Nanobody substitutions against a barstar domain-containing protein

This site on a barstar (barnase inhibitor) domain-containing protein from Actinomycetes posed a mixed chemical problem. Hydrophobic side chains lay beside acidic and basic ones, so a binder had to cover a greasy patch while leaving nearby charges paired or in water. All structures and binding outcomes described here were computed, not measured.

Target sequence: MTGYRIDGEDVGGIADLYEQFNREFMRDEDWEMGASLDALNDVLHRLDTESRDGDQAVVVWHDHARSREVLGFEATQRWLLDKLAQPHAYDEARIMSDLDALRAGTGKTYFDLVLEVFSDHPLIDLQLR

Starting nanobody: QVQLVESGGGMVQPGGSLRLSCAASGFTFSDSYMSWVRRAPGKGPEWVSTIISNGRIFSYAESVEGRFTISRDNAKNTLYLQMNSLKPEDTALYYCAKIRTWDTIESIDYWGQGTQVTVSS

Residues were numbered sequentially along each chain, without an antibody scheme. Each trial altered the parent, meaning the best nanobody up to that point, and was compared with it.

Trial 1 put phenylalanine in place of Tyr33, a CDR1 residue that lay against the target's Asp112 and Glu116 and hydrogen-bonded to the latter. Predicted binding was essentially unchanged, and the parent was kept. Phenylalanine touched both acids without the hydrogen bond, suggesting that the hydroxyl added little in this setting.

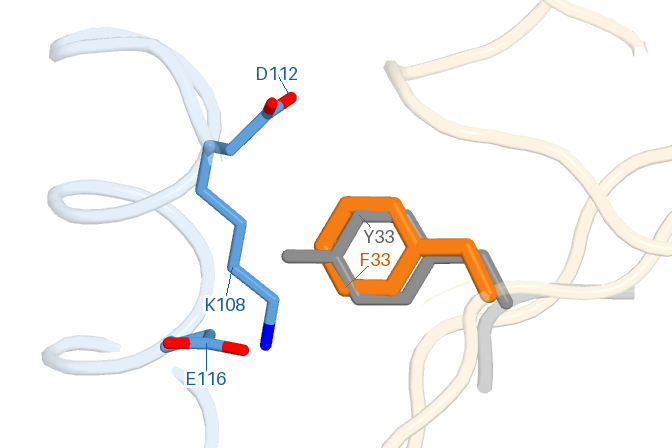
Phenylalanine (orange) in place of Tyr33 (gray), with target residues Lys108, Asp112 and Glu116 (blue). Throughout, dashed lines are the polar contacts of just the one model drawn; the text follows the consensus of the predictions, so the two can differ.

Trial 2 placed alanine in CDR3 in place of Trp102, which rested on the target's Phe111, Leu115 and Leu128 and made a backbone hydrogen bond to Asp112. This was predicted to impair binding severely, so tryptophan stayed. The variant could not be placed reliably on the target, probably because a methyl group could not cover the hydrophobic surface that the indole had.

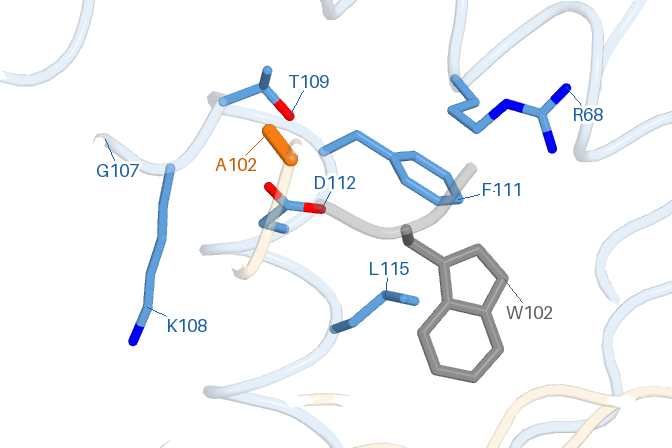
Alanine in place of Trp102, overlaid on the parent's pose, with target residues Phe111, Asp112 and Leu115.

In trial 3, histidine stood in place of Arg100, a CDR3 residue that touched the target's loop at Gly105 and Thr106 and hydrogen-bonded to the Gly105 backbone. The substitution was predicted to improve binding and was carried forward. Histidine kept those contacts, while the binder's Thr101 went from touching target Asp112 to hydrogen-bonding with it. A compact ring may have served this loop with less flexibility to lose than arginine.

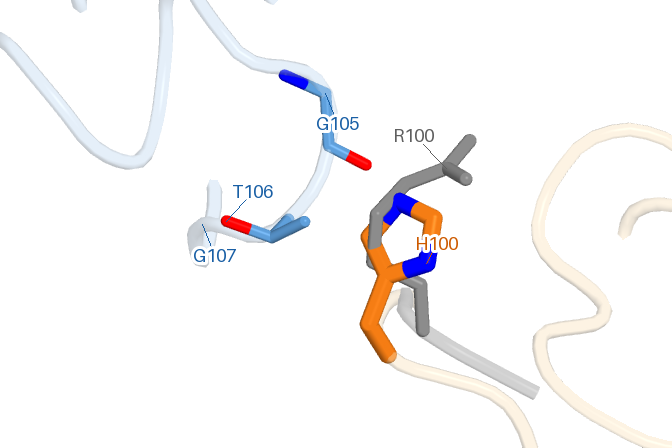
Histidine in place of Arg100, with target residues Gly105, Thr106 and Gly107.

Trial 4 combined glutamate in place of Ser53 in CDR2 with serine in place of Thr101 and glycine in place of Asp103 in CDR3. Ser53 had no consistent partner, Thr101 bonded to target Asp112, and Asp103 formed a salt bridge with target Arg68. Together they were predicted to improve binding, and all three entered the parent.

Glu53 paired with target Lys108, although it sat near the like charge of target Glu116. Ser101 kept the hydrogen bond. Gly103 only grazed Arg68, whose salt bridge passed to the binder's Glu106. The added charge pair may have helped, but this trial could not apportion the credit.

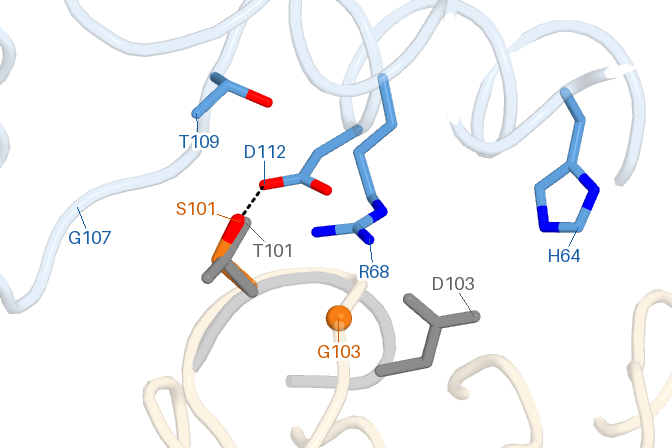
Serine in place of Thr101 and glycine in place of Asp103, with target residues His64, Arg68 and Asp112.

Trial 5 introduced asparagine in place of Asp31, arginine in place of Ile57 and glutamine in place of Ser101. Asp31 in CDR1 had brushed target Lys108, and Ser101 had bonded to target Asp112. Ile57 in CDR2 had nestled among the target's Leu115, Phe118, Ser119, Leu126 and Leu128. The set was predicted to impair binding greatly and was discarded. No dependable binding geometry emerged. Forcing a charge into the hydrophobic surroundings of Ile57 was a plausible cause, though it was not tested alone.

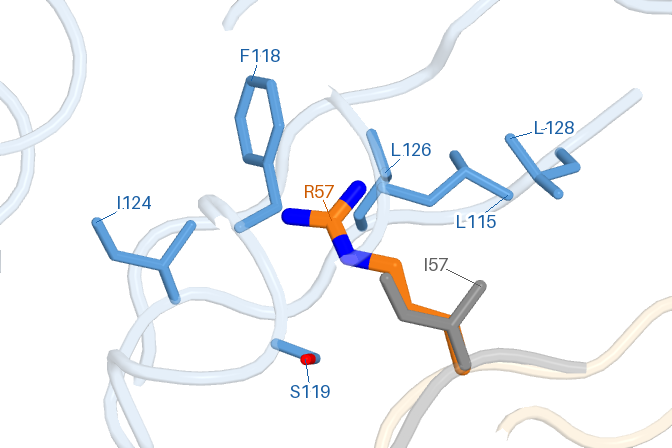
Arginine in place of Ile57, overlaid on the parent's pose, with target residues Leu115, Phe118, Leu126 and Leu128.

Trial 6 used lysine in place of Arg56, a CDR2 residue that lay along the target's Ser119 and Pro122 and hydrogen-bonded to the Ser119 backbone. Lysine was predicted to impair binding and was not kept. It lost the bond and only skimmed both residues. Since the charge was unchanged, the reach and flat shape of the guanidinium group probably mattered.

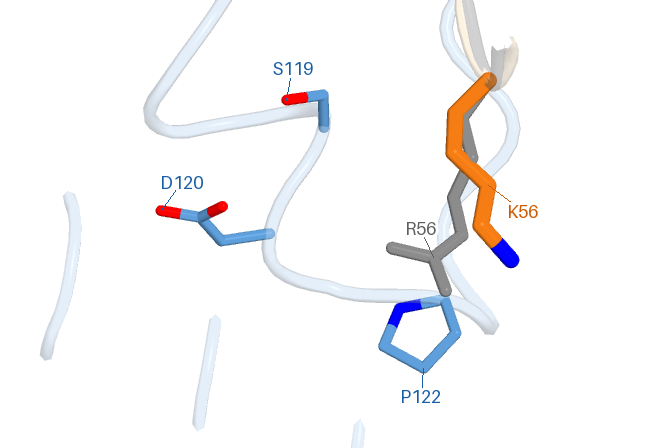
Lysine in place of Arg56, with target residues Ser119, Asp120 and Pro122.

Trial 7 had arginine in place of Tyr33, along with tyrosine in place of Phe58 and arginine in place of Ser59 in CDR2. In this parent, Tyr33 touched the target's Lys108, Asp112 and Glu116, Phe58 had no lasting contact, and Ser59 just reached target Leu128. Binding was predicted to be sharply impaired, and the parent stood. The variant had no well-defined placement, so loss of the ring at position 33 was only one possible explanation.

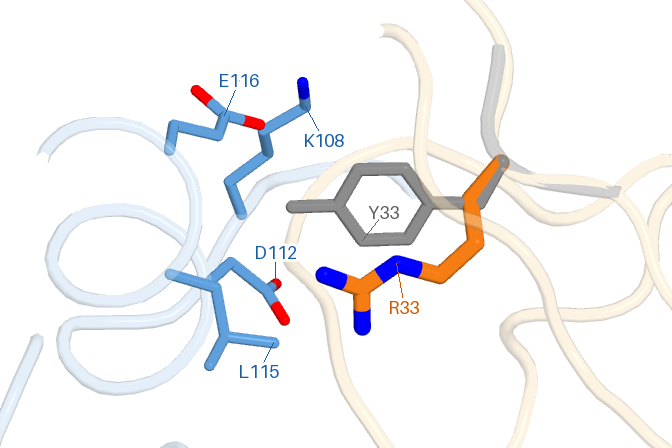
Arginine in place of Tyr33, overlaid on the parent's pose, with target residues Lys108, Asp112 and Glu116.

Trial 8 altered CDR2 with aspartate in place of Glu53, glutamine in place of Asn54 and arginine in place of Phe58. Glu53 had paired with target Lys108, Asn54 had hydrogen-bonded to both backbone and side chain of target Ser119, and Phe58 had no regular partner. The combination, predicted to impair binding heavily, was dropped. Asp53 lost the salt bridge yet remained near target Glu116, Gln54 scarcely met Ser119, and Arg58 found no partner. Side-chain length seemed important, with one residue perhaps too short and the other too long.

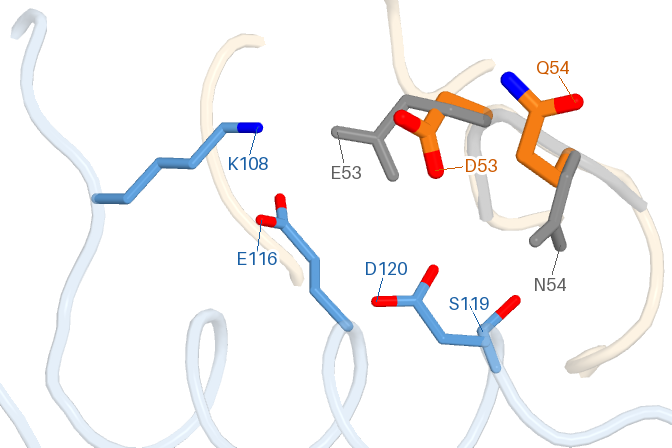
Aspartate in place of Glu53 and glutamine in place of Asn54, with target residues Lys108, Glu116 and Ser119.

Trial 9 put threonine back in place of Ser101, which hydrogen-bonded to target Asp112. The reversal was predicted to impair binding, so serine remained. Threonine kept the bond, but its neighbours rearranged. The binder's Tyr33 left target Lys108 and moved its hydrogen bond from Glu116 to Asp112. Binder Ile52 lost touch with Glu116, and binder Trp102 gained a bond to target His64. The extra methyl group may have shifted how the loops sat.

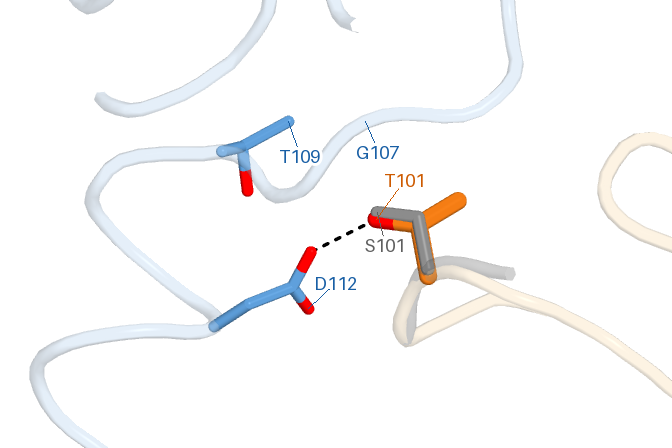
Threonine in place of Ser101, with target residues Gly107, Thr109 and Asp112.

Trial 10 brought lysine in place of Tyr33, isoleucine in place of Ser59 and aspartate in place of Glu106. Tyr33 had lain against the target's Lys108, Asp112 and Glu116, Ser59 had grazed target Leu128, and Glu106 in CDR3 had paired with target Arg68. These substitutions were predicted to impair binding severely, and none was retained. No reliable complex was obtained. As in trial 7, a cation at position 33 may have been a poor exchange for a ring despite the nearby acids, but other substitutions accompanied it both times.

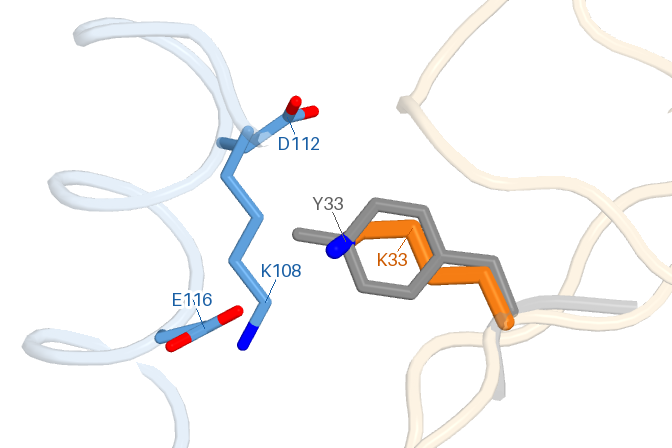
Lysine in place of Tyr33, with target residues Lys108, Asp112 and Glu116.

Trial 11 again put phenylalanine in place of Tyr33, which touched target Lys108 as well as both acids and hydrogen-bonded to Glu116. This time it was predicted to improve binding, and the variant became the parent. The ring kept its contacts with Asp112 and Glu116, and binder Glu53 came to rest against Glu116. Binder Arg56 no longer lay against target Ser119, and binder Glu106 lost its salt bridge to target Arg68. These contacts did not readily explain the gain, but the contrast with trial 1 suggested that it depended on the substitutions adopted in between.

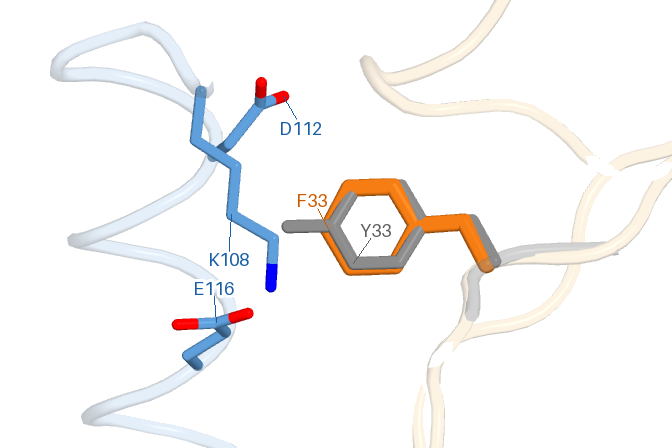
Phenylalanine in place of Tyr33, with target residues Lys108, Asp112 and Glu116.

Trial 12 tested phenylalanine in place of Arg56, which still bonded to the backbone of target Ser119 and touched Pro122. It was predicted to impair binding and was set aside. The ring met Pro122 but made no hydrogen bond, and binder Ser59 lost contact with target Leu128. As with lysine, the missing bond was the likely cost.

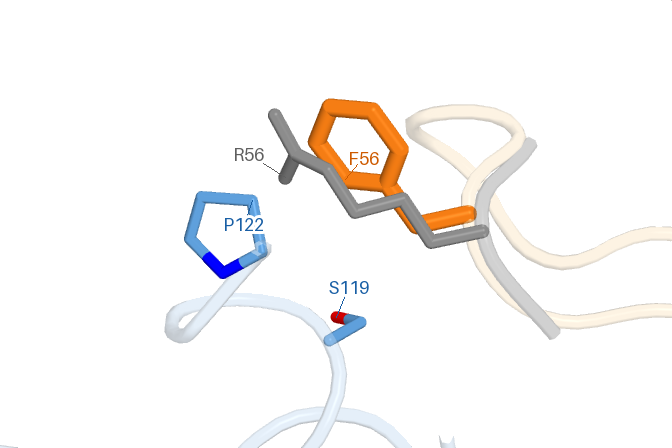
Phenylalanine in place of Arg56, with target residues Ser119 and Pro122.

In trial 13, histidine went in place of Glu53, which paired with target Lys108 while lying against target Glu116. Binding was predicted to be impaired, so glutamate stayed. Histidine touched Glu116 but formed no salt bridge. Binder Arg56 settled back against target Ser119, and binder Trp102 lost a contact with target Arg68. Attraction to Lys108 apparently outweighed repulsion from Glu116.

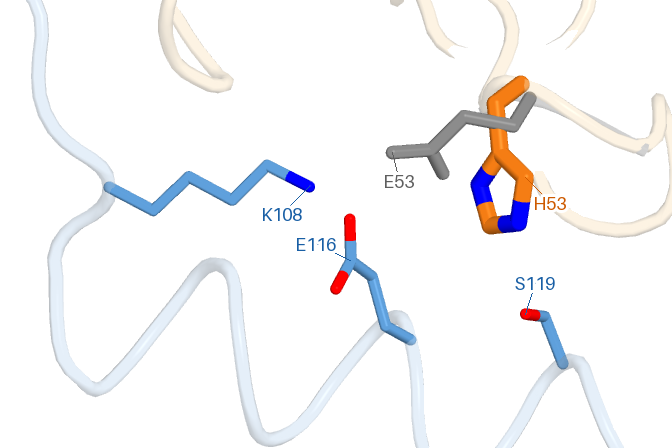
Histidine in place of Glu53, with target residues Lys108, Glu116 and Ser119.

Trial 14 joined threonine in place of Ile52, aspartate in place of Asn54 and alanine in place of Ser101. Ile52 in CDR2 had covered the target's Leu115, Glu116 and Ser119, while Asn54 and Ser101 had bonded to target Ser119 and Asp112, respectively. The trio was predicted to impair binding greatly and was not adopted. Its position on the target was uncertain. Reduced hydrophobic bulk and the loss of hydrogen-bond donors at positions 54 and 101 could each have contributed.

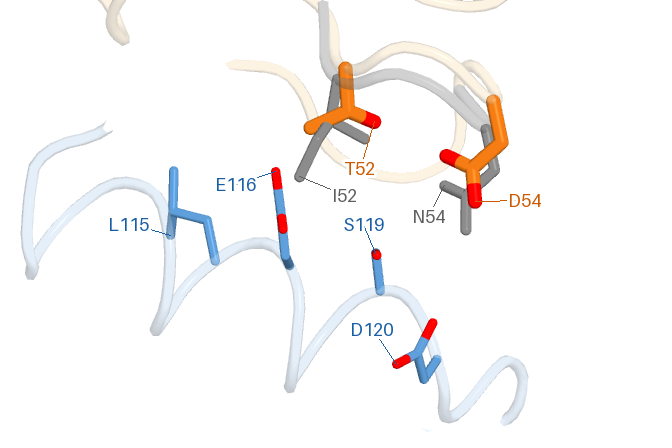
Threonine in place of Ile52 and aspartate in place of Asn54, with target residues Leu115, Glu116, Ser119 and Asp120.

Trial 15 put arginine in place of Ile52, which sat against the target's Leu115, Glu116 and Ser119. This alone was predicted to impair binding severely, and isoleucine was retained. No convincing bound arrangement was found. A long, charged side chain probably could not fit where isoleucine met the helix.

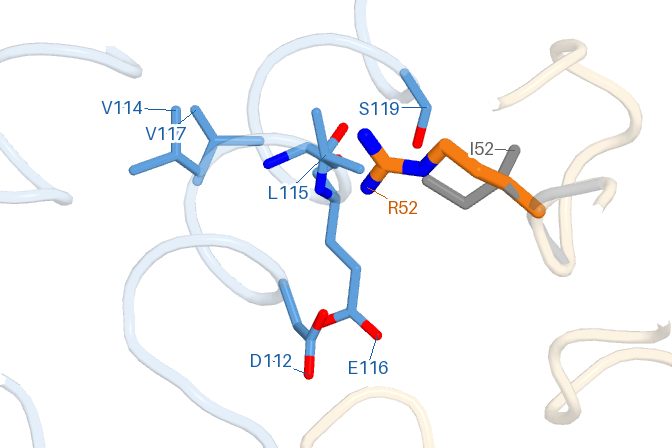
Arginine in place of Ile52, overlaid on the parent's pose, with target residues Asp112, Leu115, Glu116 and Ser119.

The best design came from trial 11 and carried Phe33, Glu53, His100, Ser101 and Gly103. Together, these substitutions were predicted to improve binding greatly over the starting nanobody.

Best design: QVQLVESGGGMVQPGGSLRLSCAASGFTFSDSFMSWVRRAPGKGPEWVSTIIENGRIFSYAESVEGRFTISRDNAKNTLYLQMNSLKPEDTALYYCAKIHSWGTIESIDYWGQGTQVTVSS

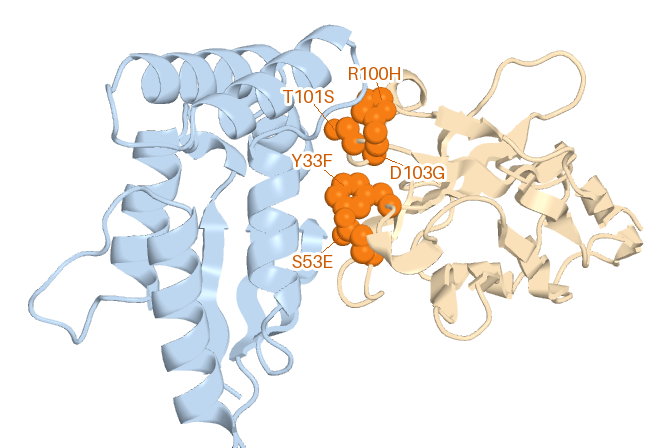
The whole final complex, with the target pale blue, the binder pale orange and side chains that differ from the start as orange spheres.

Overall, the predictions favored hydrophobic cover for the target's Leu115 and its neighbours, supplied by a large aromatic at binder position 102 and isoleucines at 52 and 57. Around that core they favored polar groups of suitable length: Glu53 for target Lys108, Asn54 and Arg56 for target Ser119, His100 for the target's Gly105 backbone, and a small Ser101 for target Asp112. With these present, phenylalanine was preferred at position 33. The predictions argued against shrinking Trp102, putting arginine at 52, or giving up the Glu53 salt bridge or the Arg56 hydrogen bond. Positive charges at 33 and 57 also looked unfavorable, though they were tried only alongside other substitutions.